# Mutating a minibinder against a DUF5085 family protein

The target is a DUF5085 family protein from Eubacteriales.

Target sequence: MINYMKKNNVEYFNLVRYRNWIRQEKLSTLYDELNRVINGNNAKKCGPLISCTHFLRKNGEAIELDFEIMVPIDKDIPLTLEFCMCDKFYIEKVLDIHVVTSKFSFEKEMTEINQYIRENNILPKTATYSFLEKDDNEMIDTHIIFGI

Starting binder: MEPMTPEDAVELLEELIGEPLSEKSREELKEFVREAKEANNPQLFFYIFQYVLTTGYVIREARKELEQ

All structures and binding outcomes here are computed, and none has been measured.

## Phe49Leu

The starting binder is the first template, the design against which a mutation is judged. Its Phe49, in helix 3, packs against the target's Met110, Ile113, Asn114, Ile117 and Ile144. The Phe49Leu variant is predicted to bind far more weakly. The binder docks differently, with leucine against target Thr53 and Leu56, suggesting that the smaller side chain cannot hold the original hydrophobic site.

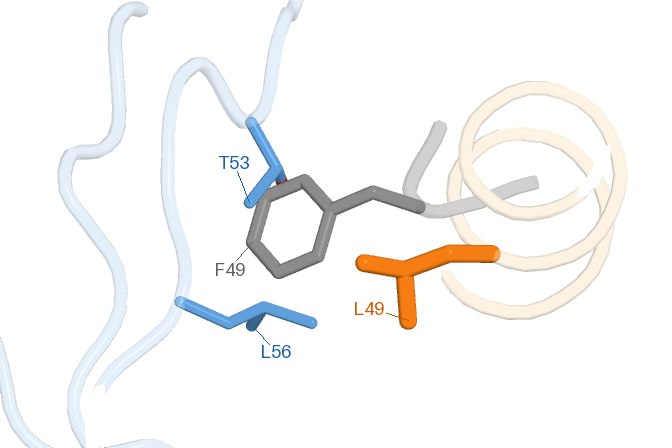
Phe49Leu near target Thr53 and Leu56, binders superposed, with the old side chain gray, the new one orange and target residues blue. Dashes in these pictures mark polar contacts in a single prediction; the text follows the consensus of the predictions, so the two can differ.

## Leu16Lys

Leu16, in binder helix 1, grazes the target loop at Ile122, Leu123 and Pro124. Lysine here is predicted to give a much looser complex. It hydrogen-bonds to the Ile122 backbone, but binder Leu53 loses contact with target Phe146. A charge beside this nonpolar patch may disturb the neighboring packing.

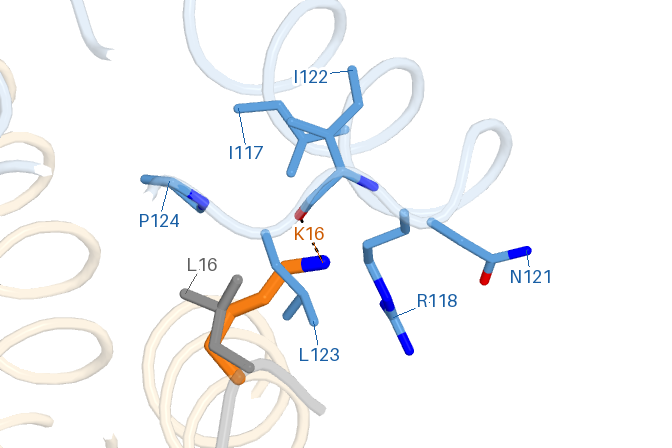
Leu16Lys with target Ile117, Ile122, Leu123 and Pro124.

## Phe46Ser

Phe46, in binder helix 3, rests on target Phe106, Ser130 and Ile144. Introduce Phe46Ser and predicted binding declines. In a different pose, serine touches target Ala127 and hydrogen-bonds to the Thr128 backbone. A small polar group probably cannot replace the lost hydrophobic surface.

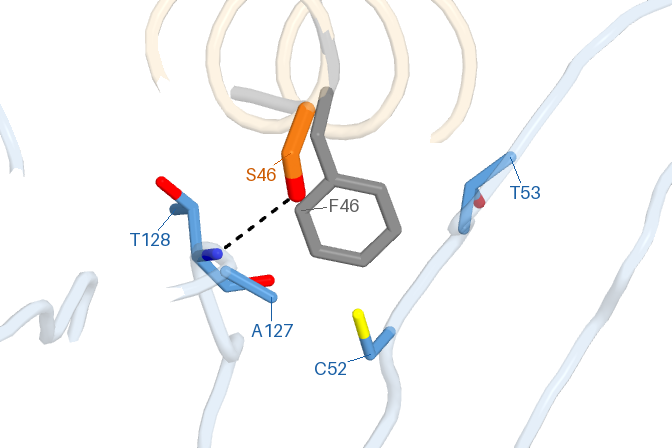
Phe46Ser near target Thr53, Ala127 and Thr128, binders superposed.

## Phe49Ile

This trial returns to the binder ring that lies against target Met110, Ile113 and their neighbors. With Phe49Ile, the modelled complex seems far more loosely bound. The pose changes, and isoleucine finds no lasting partner. Taken with leucine, this suggests that the site needs the size or flatness of the ring as well as hydrophobicity.

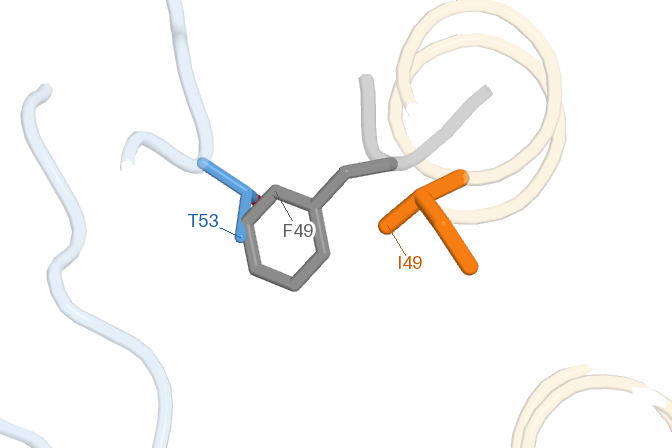
Phe49Ile near target Thr53, binders superposed.

## Lys37Arg

Lys37, in binder helix 2, forms a salt bridge with target Glu107. The computed effect of Lys37Arg on binding is essentially neutral, and the template keeps lysine. Arginine only brushes Glu107, so either the close pairing matters little or a nearby positive charge is enough.

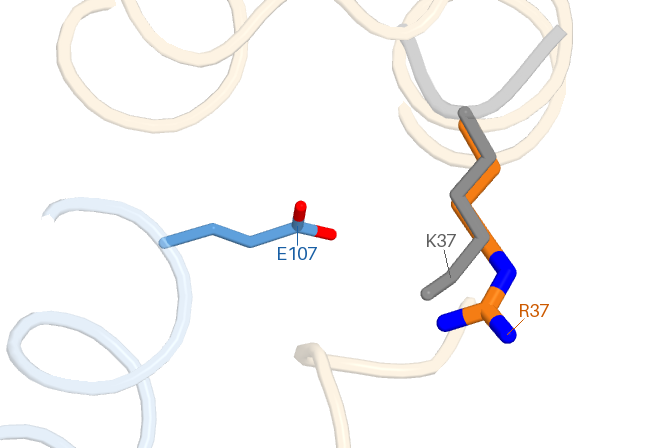
Lys37Arg with target Glu107.

## Glu35Leu

Glu35, also in helix 2, pairs with target Lys58 and packs against Ile63. Applied to this binder, Glu35Leu is predicted to be highly detrimental. The binder settles elsewhere, and leucine makes no persistent target contact. The salt bridge may help position helix 2, a job that a nonpolar side chain cannot take over.

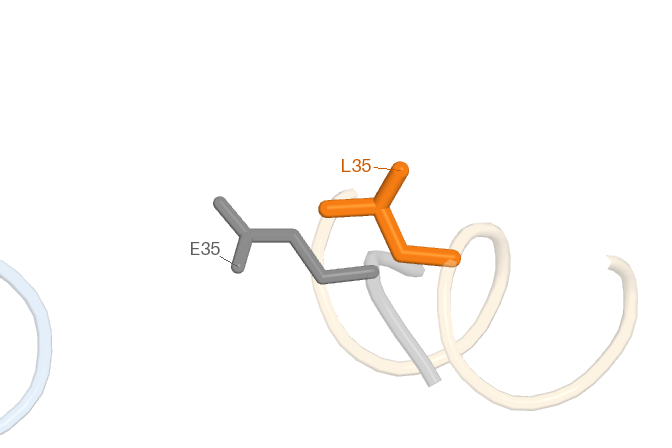
Glu35Leu, binders superposed, with no target residue close enough to be drawn.

## Glu11Ile

Glu11, in binder helix 1, makes a salt bridge with target Arg118. The Glu11Ile variant is expected to bind on par with the template, and it is not adopted. Isoleucine packs against Arg118 instead. That contact may compensate, particularly as binder Glu15 also offers the arginine a negative charge.

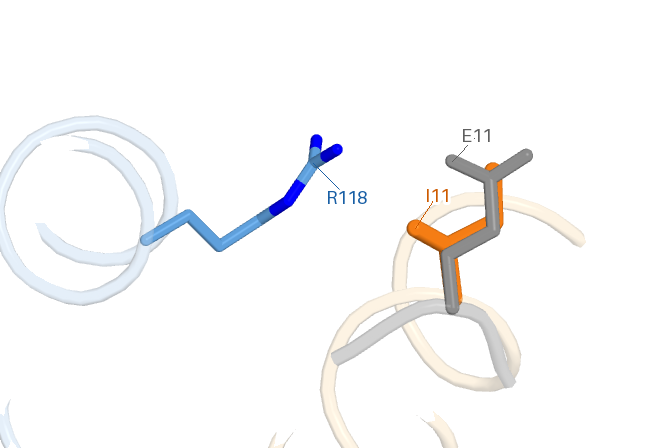
Glu11Ile with target Arg118.

## Arg60Ser

Arg60, in binder helix 3, lies along target Leu123 and hydrogen-bonds to the Pro124 backbone. Arg60Ser stands out as probably much looser in the predictions. Serine has no stable hold on the target, and binder Leu53 parts from target Phe146. Arginine's reach likely secures this end of the helix to the loop.

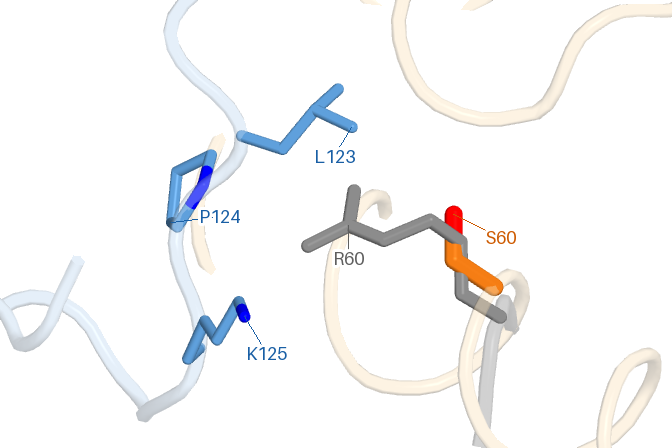
Arg60Ser with target Leu123, Pro124 and Lys125.

## Tyr51Gln

Tyr51, in binder helix 3, packs against Phe55 and Leu56 on a target strand. Introduce Tyr51Gln and the expected result is a steep decline in binding. No reliable pose emerges, so glutamine's contacts cannot be read. Losing the ring's broad nonpolar face is a plausible cause.

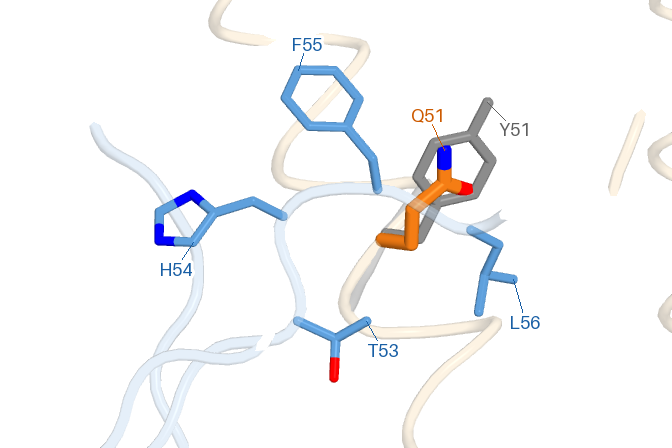
Tyr51Gln with target Thr53, His54, Phe55 and Leu56.

## Val58Arg

Val58, in binder helix 3, has no consistent contact with the target. With Val58Arg, the modelled complex seems more tightly bound, and this variant becomes the template. Arginine hydrogen-bonds to the side chain and backbone of target His54 and packs on Phe55. Its length apparently reaches a strand that valine could not, outweighing any repulsion from nearby target Arg19.

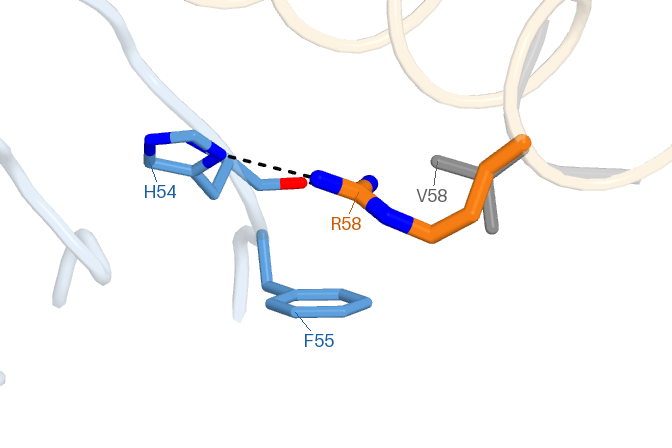
Val58Arg with target His54 and Phe55.

## Gln50Trp

Gln50, in binder helix 3, hydrogen-bonds to the backbone of target Ser51, Thr53 and Thr128 and to the Thr53 side chain, while touching Cys52. The computed effect of Gln50Trp is strongly unfavorable for binding. Tryptophan packs on target Thr128, Ser130 and Ile144, while binder Leu44 loses target Gln24 and binder Leu53 loses Pro124 and Phe146. The ring probably cannot replace the amide's hydrogen bonds, and its bulk may displace neighbors.

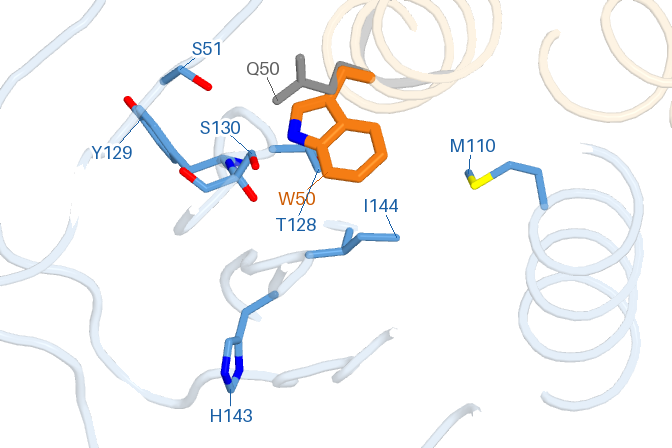
Gln50Trp with target Ser51, Thr128, Ser130 and Ile144.

## Leu16Phe

Binder Leu16 still makes only glancing contact with target Ile122, Leu123 and Pro124. Leu16Phe is predicted to be detrimental to binding. The ring packs against target Ile117 and Pro124, but binder Glu15 no longer packs on target Arg118. As with lysine, a new contact comes at the expense of another, suggesting that leucine fits its surroundings better.

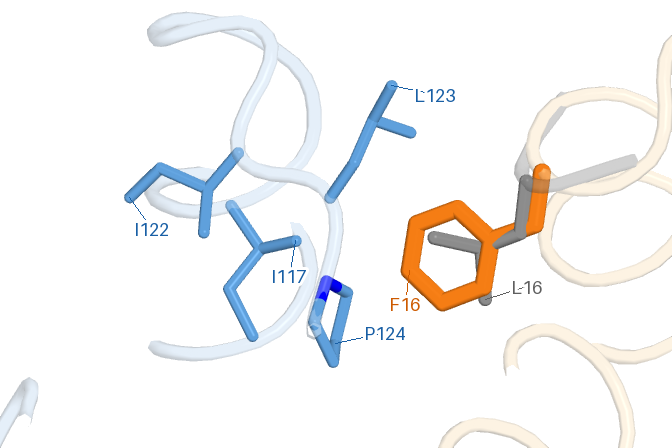
Leu16Phe with target Ile117, Ile122, Leu123 and Pro124.

## Tyr51Arg

Here arginine replaces the binder tyrosine that covers target Phe55 and Leu56. The Tyr51Arg variant is predicted to show far weaker binding than the template. The pose shifts and arginine finds no steady partner. Binder Leu12 loses its packing on target Arg118, and binder Phe32 and Glu35 lose theirs on Ile63. Like glutamine, this flexible polar side chain seems a poor substitute for an aromatic face.

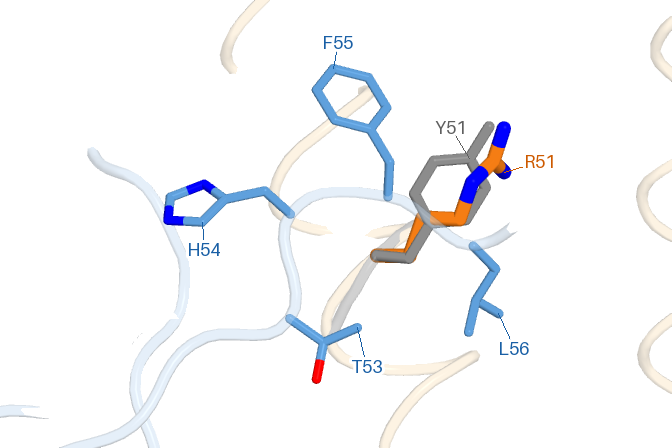
Tyr51Arg with target Thr53, His54, Phe55 and Leu56.

## Phe46Met

In the current template, binder Phe46 touches target Phe106, Met110, Ser130 and Ile144. Phe46Met is probably tighter by prediction, and it becomes the template, retaining Arg58. Methionine keeps the contacts with Phe106 and Ile144.

Elsewhere, binder Asp8 gains a backbone hydrogen bond with target Asn114, binder Leu12 reaches Ile117, and binder Phe45 reaches Phe106. Binder Asn41 and Leu44 let go of target Gln24, and binder Gln50 loses its bond to Thr128. A flexible side chain that remains hydrophobic may let the binder settle more comfortably against the target helix.

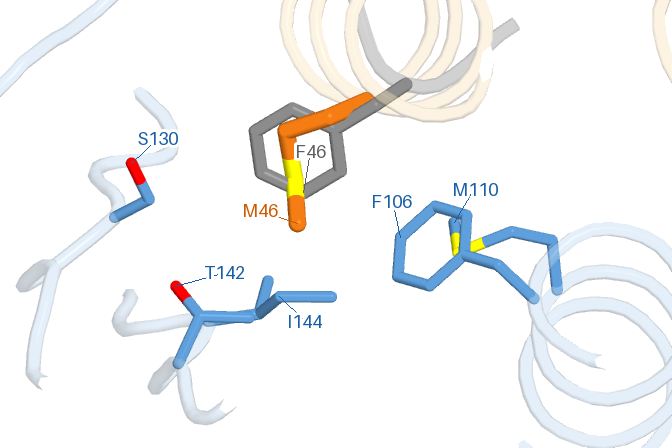
Phe46Met with target Phe106, Met110, Ser130 and Ile144.

## Gln50Gly

Binder Gln50 now hydrogen-bonds to target Ser51 and Thr53 and packs along Cys52 and Thr53. Introduce Gln50Gly and predicted binding falls sharply. The binder cannot be placed with any certainty. Glycine removes the side chain's hydrogen bonds and may also destabilize helix 3.

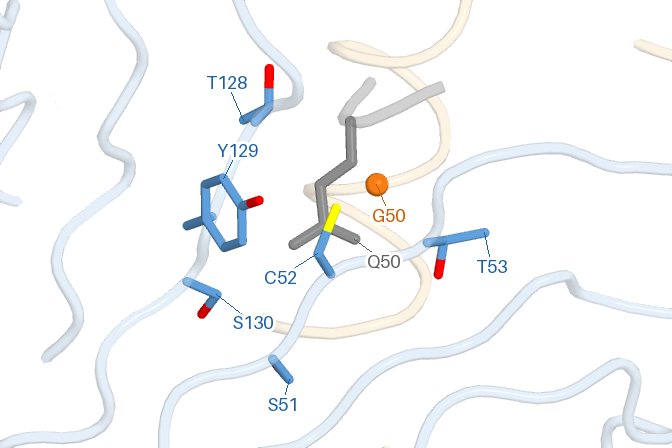
Gln50Gly with target Ser51, Cys52, Thr53 and Thr128.

## Gln50Leu

Leucine replaces the same binder glutamine, whose amide engages the target strand at Ser51 and Thr53. With Gln50Leu, the modelled complex seems much more loosely bound. The pose shifts, placing leucine against target Thr128, Tyr129 and Ser130. Binder Met1, Met4 and Asp8 lose their contacts with target Glu112, Glu107 and Asn114, respectively. Large, medium and absent side chains all fare poorly here, which points to the amide's hydrogen bonding as the missing feature.

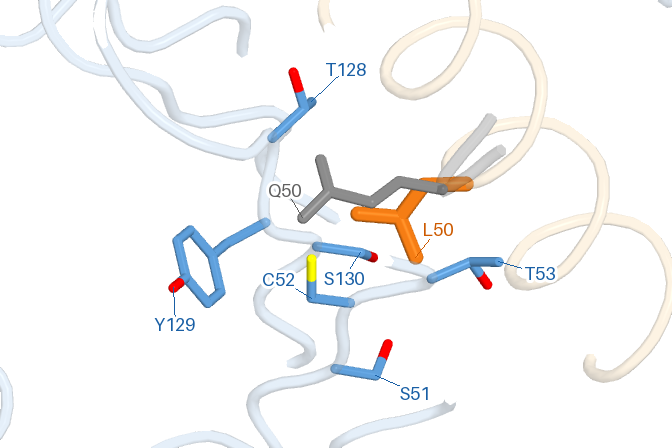
Gln50Leu near target Ser51, Thr53, Thr128, Tyr129 and Ser130, binders superposed.

## Met46Asn

Binder Met46 packs against target Phe106 and Ile144. The computed effect of Met46Asn is highly unfavorable for binding. The binder adopts another pose, in which asparagine hydrogen-bonds to the backbone of target Thr53 and Thr128 and touches Ala127. As with serine, a short polar side chain appears unable to hold the hydrophobic site.

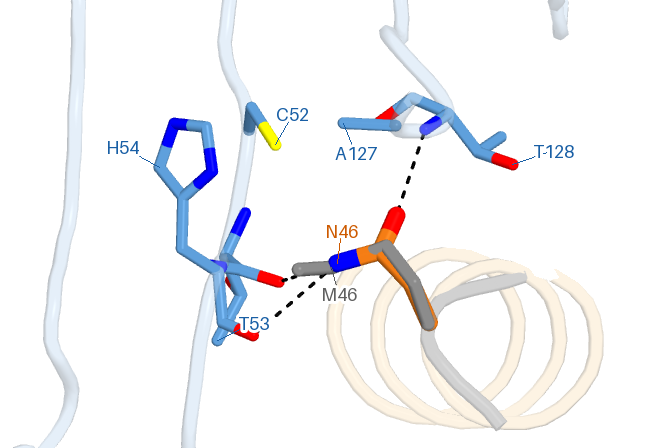
Met46Asn near target Thr53, Ala127 and Thr128, binders superposed.

## The resulting design

The best design carries Phe46Met/Val58Arg. It has a confidently modelled interface and is predicted to bind far better than the starting binder.

Final binder: MEPMTPEDAVELLEELIGEPLSEKSREELKEFVREAKEANNPQLFMYIFQYVLTTGYRIREARKELEQ

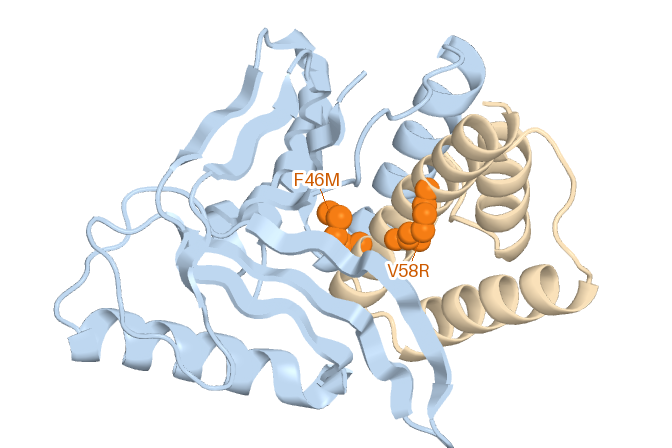
The whole complex, with the target pale blue, the binder pale orange and the Phe46Met/Val58Arg side chains as orange spheres.

## What the target wants from a binder

The predictions favor an interface carried by binder helix 3. They call for aromatic rings at position 49, against target Met110, Ile113, Ile117 and Ile144, and at position 51, against Phe55 and Leu56. Position 46 needs a hydrophobic side chain for target Phe106 and Ile144, with methionine preferred to phenylalanine.

Among these nonpolar contacts, the favored polar groups are those that reach the target backbone: binder Gln50 to Ser51 and Thr53, Arg58 to His54, and Arg60 to Pro124. On the other binder helices, position 35 does best with glutamate facing target Lys58, and position 16 with leucine. Position 11 tolerates isoleucine and position 37 arginine, without predicted gain.

The changes to avoid are smaller aliphatic residues at binder position 49, short polar ones at 46, flexible polar ones at 51, and lysine or phenylalanine at 16. The predictions also disfavor giving up the amide at 50, the acid at 35 or the long side chain at 60, even where the replacement makes contacts of its own.